# Mutating an antibody Fv against TrbA

The target was conjugal transfer protein TrbA from Megamonas, possibly a single domain of it.

Target sequence: MTIKYNICEKRHEKKMTQKQLAMRAGISTAMVSFIENDKRQPTFLVIASIAKALNVKLDELVEIKDNYHYFRQ

Starting Fv, numbered sequentially along each chain: VH: EVQLQQSGAELVRAGSSVKMSCKASGYTLNDRYMNWVKQRPGQGLEWIGYIYPSFGLIKYNEKFKGKTTLTVDKSSSTAYMQLRSLTSEDSAVYFCARDQEDDLGYFADYWGQGTTLTVSS VL: DISMTQGTSSLSARLGDRVTISCRASQDIDGYLNWYQQKPDGTVSLLIYYASKRGSGVPSRFSGSGSGTDYSLTISTLEQEDIATYFCQQNLPAPETFGGGTKLEIK

Predicted structure:
């Protein structure tokens, strides 16, 4: 099971810069970039802060990939 | 080198539709906003809307909602704008302009040469 | 919608002059202000983004400043090729809006 975060898409949906998102979420701009490029997994507090900063529900940011389906195919 | 090549001038009748193109080269069209901007003779610039192809994002200026349709053909790297129910108020030069992004802002760093539309009665 | 006002529609200056073009937003736009140049042949190009950052290949004689609602573009030493119309733009939030333009002419 893997978790993918759709932060880049939601940020562009709001036409928000990485700096704006970082400032509103209380994290560094570098952290936003690392998460968007899959270089760092956010803590729950970080992802919740990002969801609040984007004014979206947490379930709109999270995509759960179930590896069981890939093995069956 | 980035280039935006727009289709040629159009002379069309009032009440008809027109579809103009903006062919992008030197970059990947899909991962940037493409803006469309109107300029009537002797007038300033008016933002029509943008499209971000890979995320399927389209936003229109409310003034152009219903008048305008923005699309992209990814295989030909070409953005399109269709204007319908043409009137003399639609006579203008229309630009495409791609946005670039850094961490601080969005900005239209490359513009097409413009397409002149003339609407006749 | 945010309206953008350029204080003058036309400005005359001599070669070598320092020229300043103003732009005011109807509300605080937090520095999301760009400047574009339109040459007489209709060609549009970027000069300044995020109020003060110079676009790629833009000569250093162009600079931008301002914050909140009040912004300006400065040409430190006017050159013949700077004959153009200059537009400010706010682009966050939508709808994106342009100033009415300032046409710059040589005396």
């Amino acid at each position: 099971m893997t978790i993918k975060y759709n932060i880049c898409e939601k940020r562009h949906e709001k036409k928000m810069t990485q700096k704006q998102l970082a400032m509103r979420a209380g994290i560094s701009t570098a952290m936003v970039s690392f998460i968007e490029n899959d270089k760092r997994q956010p803590t729950f507090l970080v992802i919740a802060s990002i969801a609040k900063a984007l004014n979206v529900k947490l379930d709109e940011l999270v995509e759960i990939k179930d590896n069981y389906h890939y093995f069956r195919q | 080198e980035v280039q935006l090549q727009q289709s040629g001038a159009e002379l069309v009748r009032a009440g008809s539709s027109v579809k103009m193109s903006c062919k992008a080269s030197g970059y990947t069209l899909n991962d940037r906003y493409m803006n469309w901007v109107k300029q009537r003779p002797g007038q300033g610039l008016e933002w029509i809307g943008y499209i971000y192809p890979s995320f399927g994002l389209i936003k229109y200026n409310e003034k152009f909602k219903g008048k305008t349709t923005l699309t992209v053909d990814k295989s030909s790297s070409t953005a399109y704008m269709q204007l319908r129910s043409l009137t003399s108020e639609d006579s203008a030069v229309y630009f495409c302009a791609r946005d670039q992004e850094d961490d601080l802002g969005y900005f239209a760093d490359y513009w097409g040469q413009g397409t002149t539309l003339t609407v006749s009665s | 919608d945010i309206s953008m006002t350029q204080g003058t529609s036309s400005l005359s200056a001599r070669l070598g002059d320092r020229v300043t073009i103003s732009c005011r937003a109807s509300q605080d736009i937090d520095g999301y202000l760009n400047w574009y140049q339109q040459k007489p042949d209709g060609t549009v190009s970027l000069l300044i983004y995020y109020a003060s950052k110079r676009g790629s290949g833009v000569p250093s004689r162009f600079s931008g400043s301002g914050s909140g609602t009040d912004y300006s573009l400065t040409i430190s030493t006017l050159e013949q090729e700077d004959i153009a119309t200059y537009f400010c733009q706010q682009n966050l939030p939508a709808p994106e809006t342009f100033g009415g333009g300032t046409k710059l002419e040589i005396k």

The structures were all computed, so every binding effect here is a prediction, not a measurement.

## Round 1: VH F55H + VH D103E

If I had to sum up VH F55H + VH D103E in a word, the prediction was neutral. In CDR-H2, histidine gave up phenylalanine's contact with target C8, still touched E9 and H12, and added a hydrogen bond to H12. In CDR-H3, glutamate traded a backbone hydrogen bond with target T17 for packing against Q18 and T29. The starting design remained the running best.

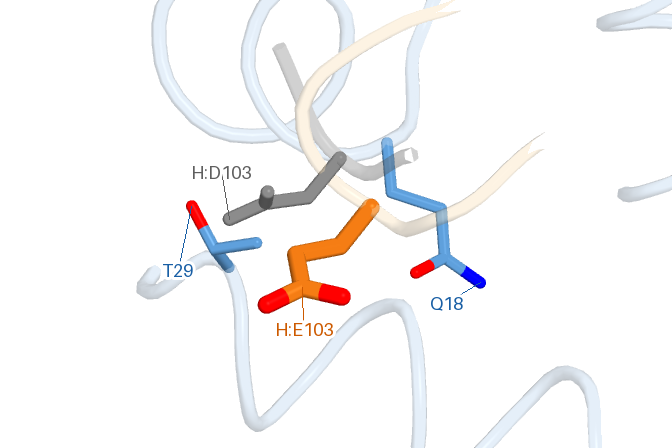
VH D103E near Q18 and T29, with the old side chain gray, the new one orange and target residues blue. Dashes in these pictures mark polar contacts in a single prediction; the discussion ignores those that don't recur across predictions.

## Round 2: VH Y106H + VL Y32R

Adding VH Y106H + VL Y32R was expected to weaken binding. VH Y106, in CDR-H3, had lain against target K15 and T17 while hydrogen-bonding to R11 and the M16 backbone. VL Y32, in CDR-L1, had hydrogen-bonded to target Q20. The variant could not be placed reliably, leaving its contacts unknown.

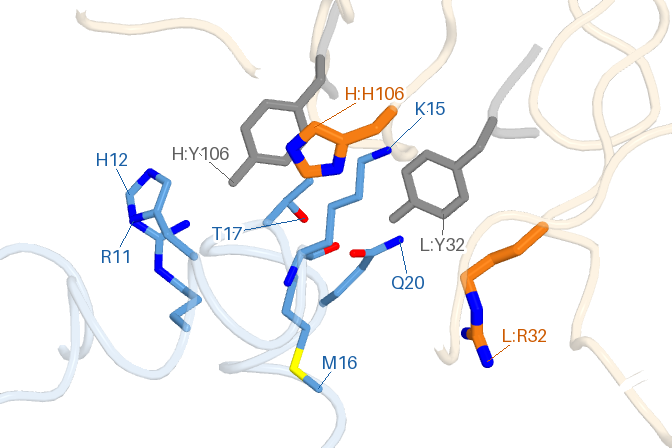
VH Y106H + VL Y32R with target R11, H12, K15, M16, T17 and Q20.

## Round 3: VH F55N + VL Y32H

Next came VH F55N + VL Y32H, which appeared in the model to impair binding severely. No trustworthy complex emerged. Small, polar asparagine probably could not cover target C8, E9 and H12 as phenylalanine had, though the VL mutation beside Q20 may have contributed.

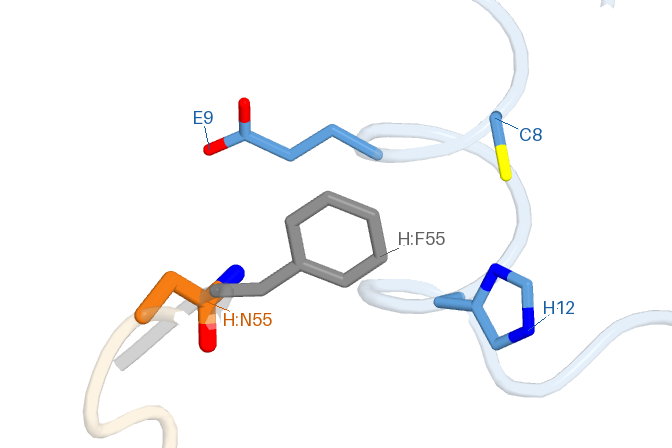
VH F55N, laid onto the earlier design's pose, with target C8, E9 and H12.

## Round 4: VH Y106M

VH Y106M was flagged for a large drop in predicted affinity. Its pose was uncertain, but this was a lone mutation, so the position clearly mattered. Methionine presumably replaced neither the flat ring against target K15 and T17 nor tyrosine's hydrogen bonding.

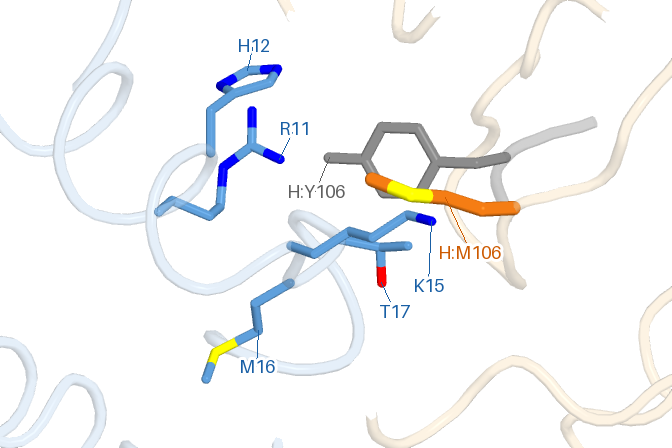
VH Y106M with target R11, H12, K15, M16 and T17.

## Round 5: VH Y33N + VH D99M

Relative to the running best, VH Y33N + VH D99M was predicted to strongly disfavor complex formation. VH Y33, in CDR-H1, had packed against target H12 and K15 and hydrogen-bonded to the H12 backbone. VH D99 had formed a salt bridge with K15. Stripping both ring and charge from around that lysine may explain why no credible pose remained.

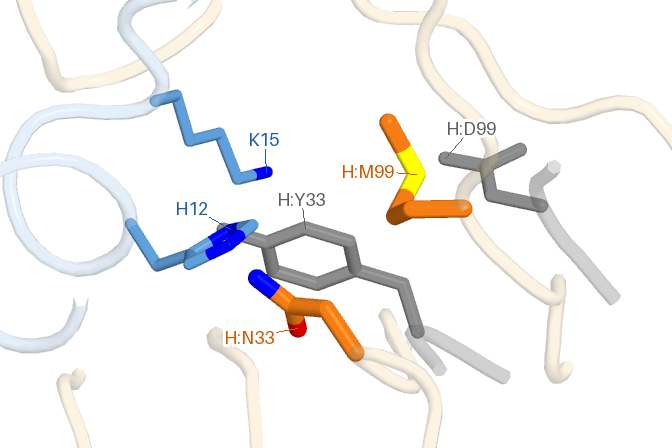
VH Y33N + VH D99M with target H12 and K15.

## Round 6: VH Y33F + VL N91D

For VH Y33F + VL N91D, the forecast in a word was worse, with the binding mode unresolved. Phenylalanine kept the ring but lacked a hydroxyl to offer the target H12 backbone. VL N91, in CDR-L3, had only grazed target K15, and an acid there evidently brought no rescue.

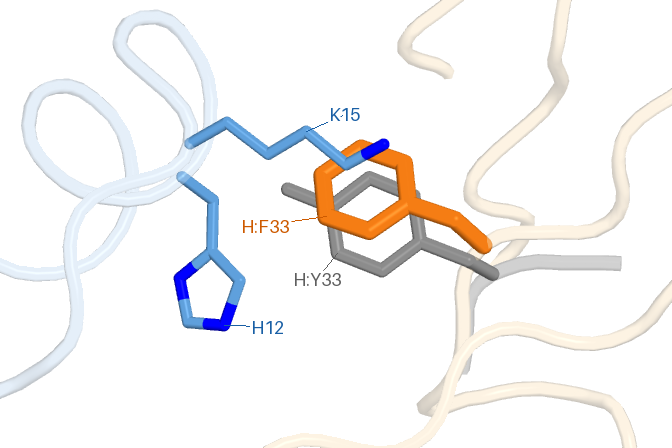
VH Y33F with target H12 and K15.

## Round 7: VH F55A + VL Y50W

Introducing VH F55A + VL Y50W was expected to make binding much weaker. Alanine removed the ring covering target C8, E9 and H12, while tryptophan enlarged a CDR-L2 residue that had just brushed K19. Without a dependable structure, I could not separate lost packing from possible crowding.

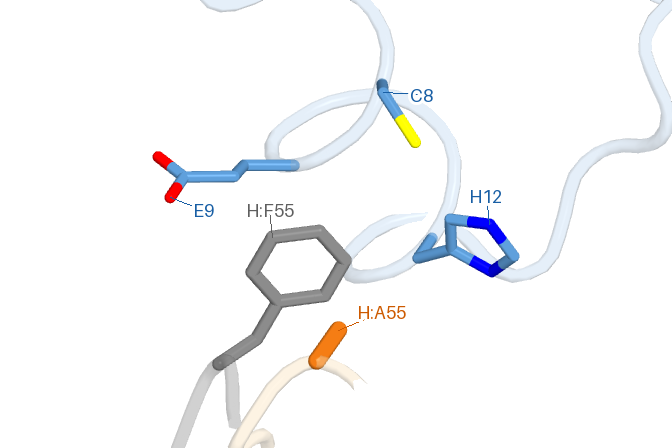
VH F55A with target C8, E9 and H12.

## Round 8: VH Y33R + VH E101I

Modeling VH Y33R + VH E101I suggested badly impaired binding and gave no reliable pose. Isoleucine could not reproduce the glutamate's salt bridge with target R11 or its hydrogen bond to H12. Arginine, meanwhile, put a positive charge where tyrosine had met target K15, a plausible source of repulsion.

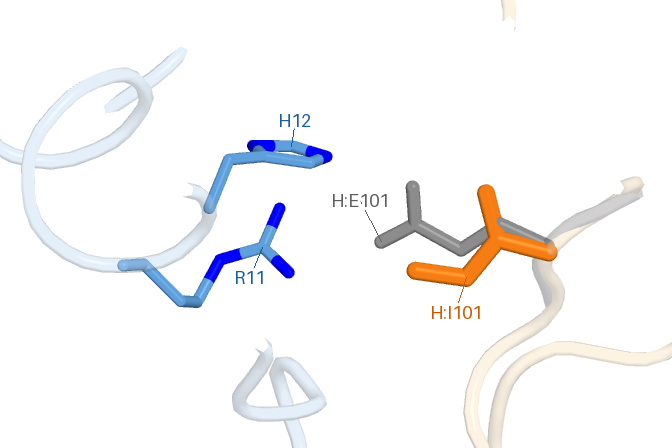
VH E101I, laid onto the earlier design's pose, with target R11 and H12.

## Round 9: VH Y52Q

With VH Y52Q, predicted affinity fell sharply. This CDR-H2 tyrosine had rested against target H12, and swapping it alone left the complex ill-defined. I inferred that the histidine needed a broad aromatic neighbor, which flexible glutamine could not be.

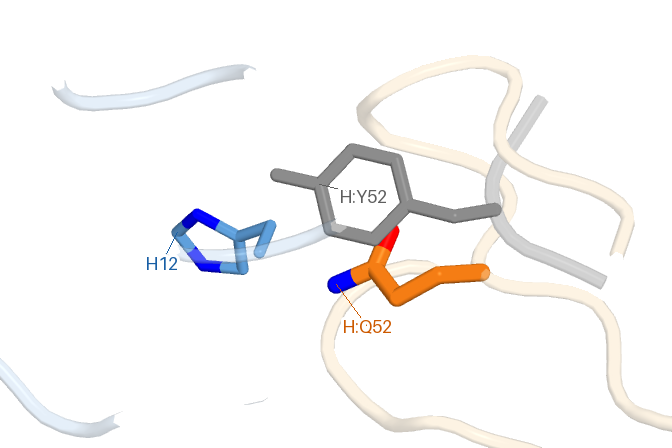
VH Y52Q with target H12.

## Round 10: VH G105T

Against the running best, VH G105T seemed to favor the modeled complex, and it was carried forward. Like glycine, threonine scarcely reached target T17. Nearby, however, VH E101 gained a hydrogen bond to the target Q18 backbone, and VH L104 took over packing against Q20 from VL Y32. Replacing flexible glycine may have steadied CDR-H3.

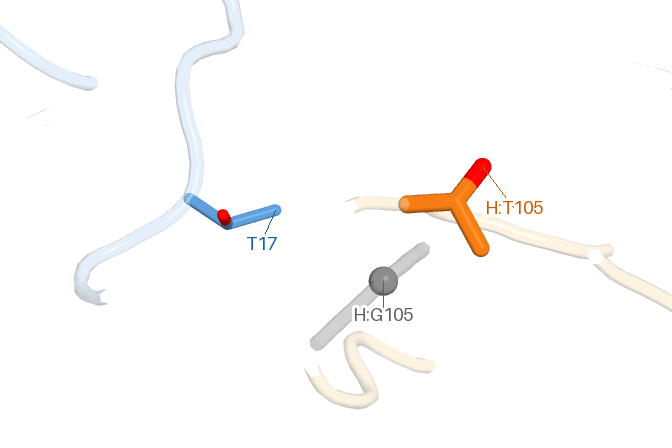
VH G105T with target T17.

## Round 11: VL Y32N

My one word for VL Y32N, as computed, was neutral. The hydrogen bond to target Q20 gave way to a glancing contact, so that bond looked dispensable in this background. Tyrosine stayed in the running best.

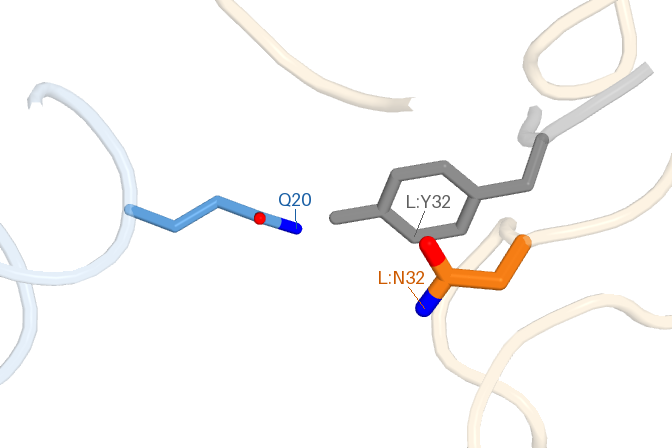
VL Y32N with target Q20.

## Round 12: VH F55V + VL Y32F

Adding VH F55V + VL Y32F was predicted to weaken binding greatly, leaving no convincing pose. Since the VL hydrogen bond to target Q20 had just proved expendable, suspicion fell on valine. Although hydrophobic, it was probably too short to span target C8, E9 and H12.

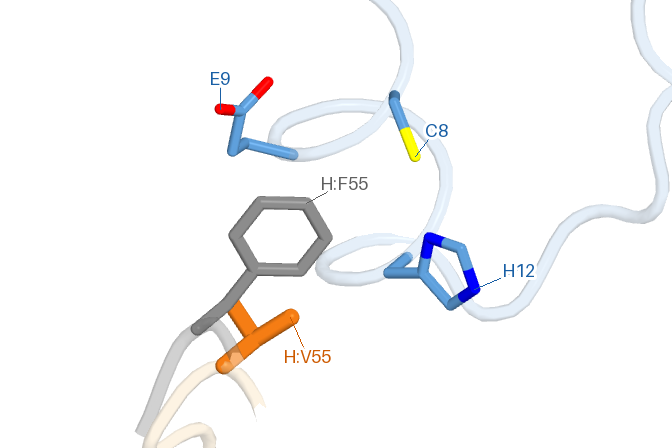
VH F55V with target C8, E9 and H12.

## Round 13: VH Y50W + VH A108M

Here the model held VH Y50W + VH A108M, which appeared to enhance binding and joined VH G105T in the running best. In CDR-H2, tryptophan kept tyrosine's packing against target K15, perhaps benefiting from its larger ring. Neither residue at VH 108 touched the target consistently, and the contacts gained in round 10 disappeared. The contacts thus did not explain the improvement, and neither mutation could claim it alone.

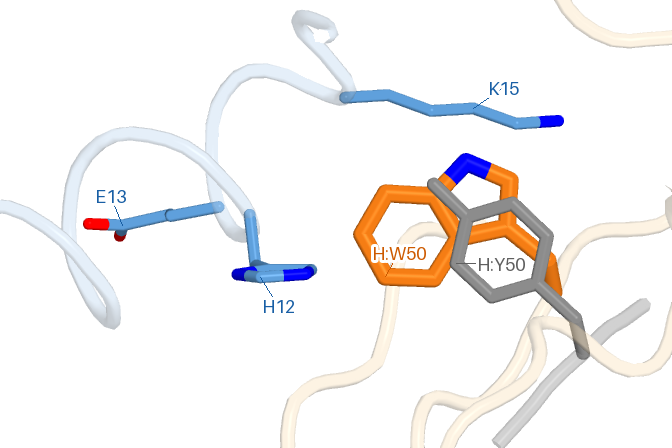
VH Y50W with target H12, E13 and K15.

## Round 14: VH Y33L + VH D103E

VH Y33L + VH D103E drew a flag for steeply reduced affinity in the prediction, and its placement was unclear. VH D103 had by now formed a salt bridge with target K19, and glutamate preserved that charge. Leucine was the likelier culprit, offering target H12 and K15 neither ring nor hydroxyl.

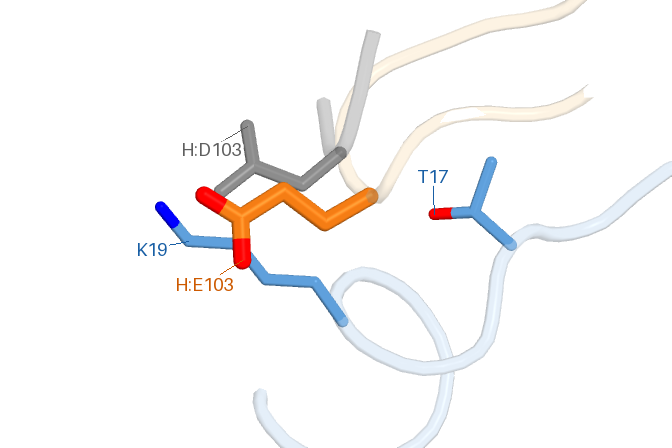
VH D103E with target T17 and K19.

## Round 15: VH L104D

Compared with the running best, VH L104D left predicted complex formation about the same and was not kept. Leucine's packing against target K19 became a salt bridge, and the backbone hydrogen bond to Q20 survived. But VH D103 lost its own bridge to K19, so the lysine apparently just changed partners.

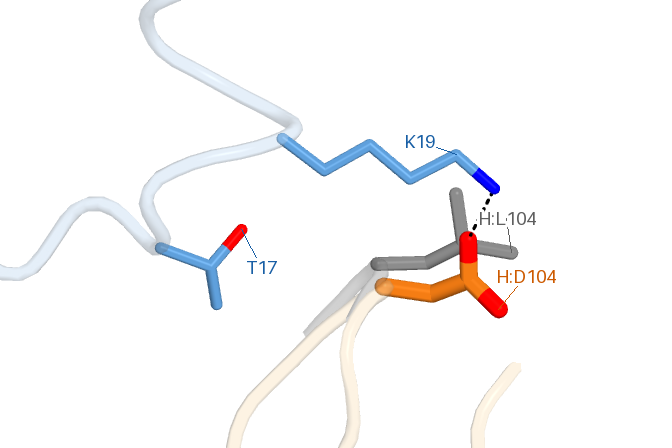
VH L104D with target T17 and K19.

## Round 16: VH D103E

VH D103E by itself was, in a word, neutral in the model, and the running best stood. The longer acid retained the backbone hydrogen bond to target T17 and both the packing and salt bridge with K19. That strengthened the case against VH Y33L in round 14.

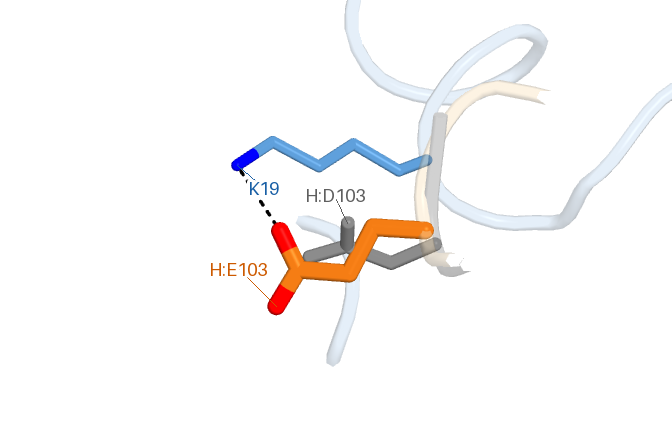
VH D103E with target K19.

## Round 17: VH L104D + VL Y32T

Adding VH L104D + VL Y32T was expected to tighten binding, and both entered the running best. The aspartate again took target K19 from VH D103. Threonine made only slight contact with target Q20, while VL L92 gained packing against R24 and VH Y106 against M16. Since VH L104D alone had been neutral, threonine made the difference in this background, perhaps by letting CDR-L3 approach more closely.

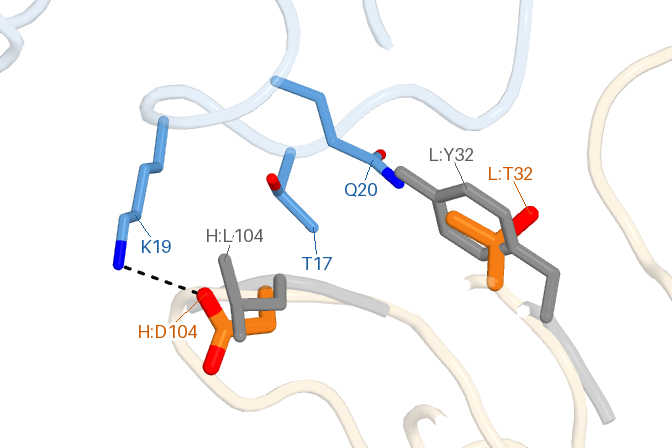
VH L104D + VL Y32T with target T17, K19 and Q20.

## Round 18: VH F55N + VH D103E

The modeled pair VH F55N + VH D103E appeared to impair binding and was dropped. Glutamate gained a salt bridge with target K19, but asparagine lost steady contact with C8, E9 and H12. VH Y33 also lost its packing against target H12, and VH Y52 a hydrogen bond to it. Removing the ring seemingly loosened the whole aromatic cluster.

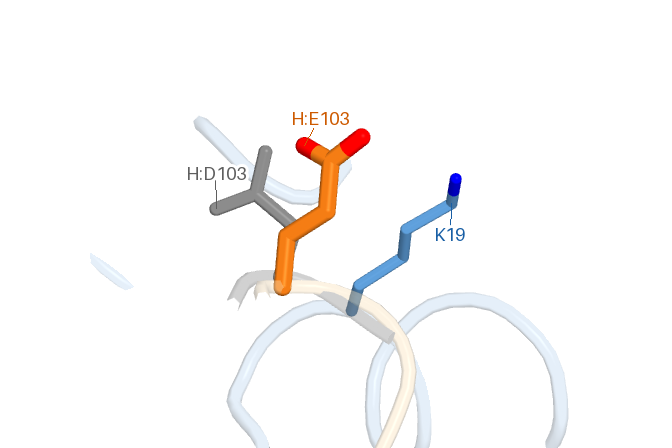
VH D103E with target K19.

## The final design

The overall best came from round 17 and carried VH Y50W + VH L104D + VH G105T + VH A108M + VL Y32T. It was predicted to bind far better than the start, with a confidently modeled interface.

Final sequence: VH: EVQLQQSGAELVRAGSSVKMSCKASGYTLNDRYMNWVKQRPGQGLEWIGWIYPSFGLIKYNEKFKGKTTLTVDKSSSTAYMQLRSLTSEDSAVYFCARDQEDDDTYFMDYWGQGTTLTVSS VL: DISMTQGTSSLSARLGDRVTISCRASQDIDGTLNWYQQKPDGTVSLLIYYASKRGSGVPSRFSGSGSGTDYSLTISTLEQEDIATYFCQQNLPAPETFGGGTKLEIK

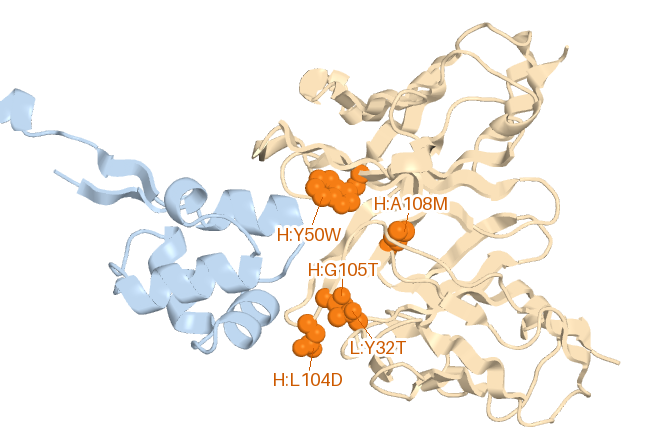
The whole final complex, with the target pale blue, the binder pale orange and side chains that differ from the start as orange spheres.

## What TrbA wants from a binder

The predictions favored aromatic rings around target H12, in the helix: tyrosines at VH 33 and VH 52, and phenylalanine at VH 55, where histidine was tolerated in one pairing. VH L57 added packing against H12 and E13.

For target K15, in the following loop, they favored rings plus negative charge. VH Y33, VH W50 and VH Y106 packed against it, while VH D99 and VL E96 supplied salt bridges. Target K19 accepted an acid at VH 103 or VH 104, though offering both brought no gain by itself. At the edges, the models favored threonine at VH 105 and, alongside VH D104, at VL 32, with VL L92 against target M16 and R24.

Above all, the predictions argued against replacing the rings at VH 33, 52, 55 and 106 with small, aliphatic or flexible side chains. With less certainty, because those mutations came in pairs, they also discouraged losing the VH Y33 hydroxyl or the acids at VH 99 and VH 101.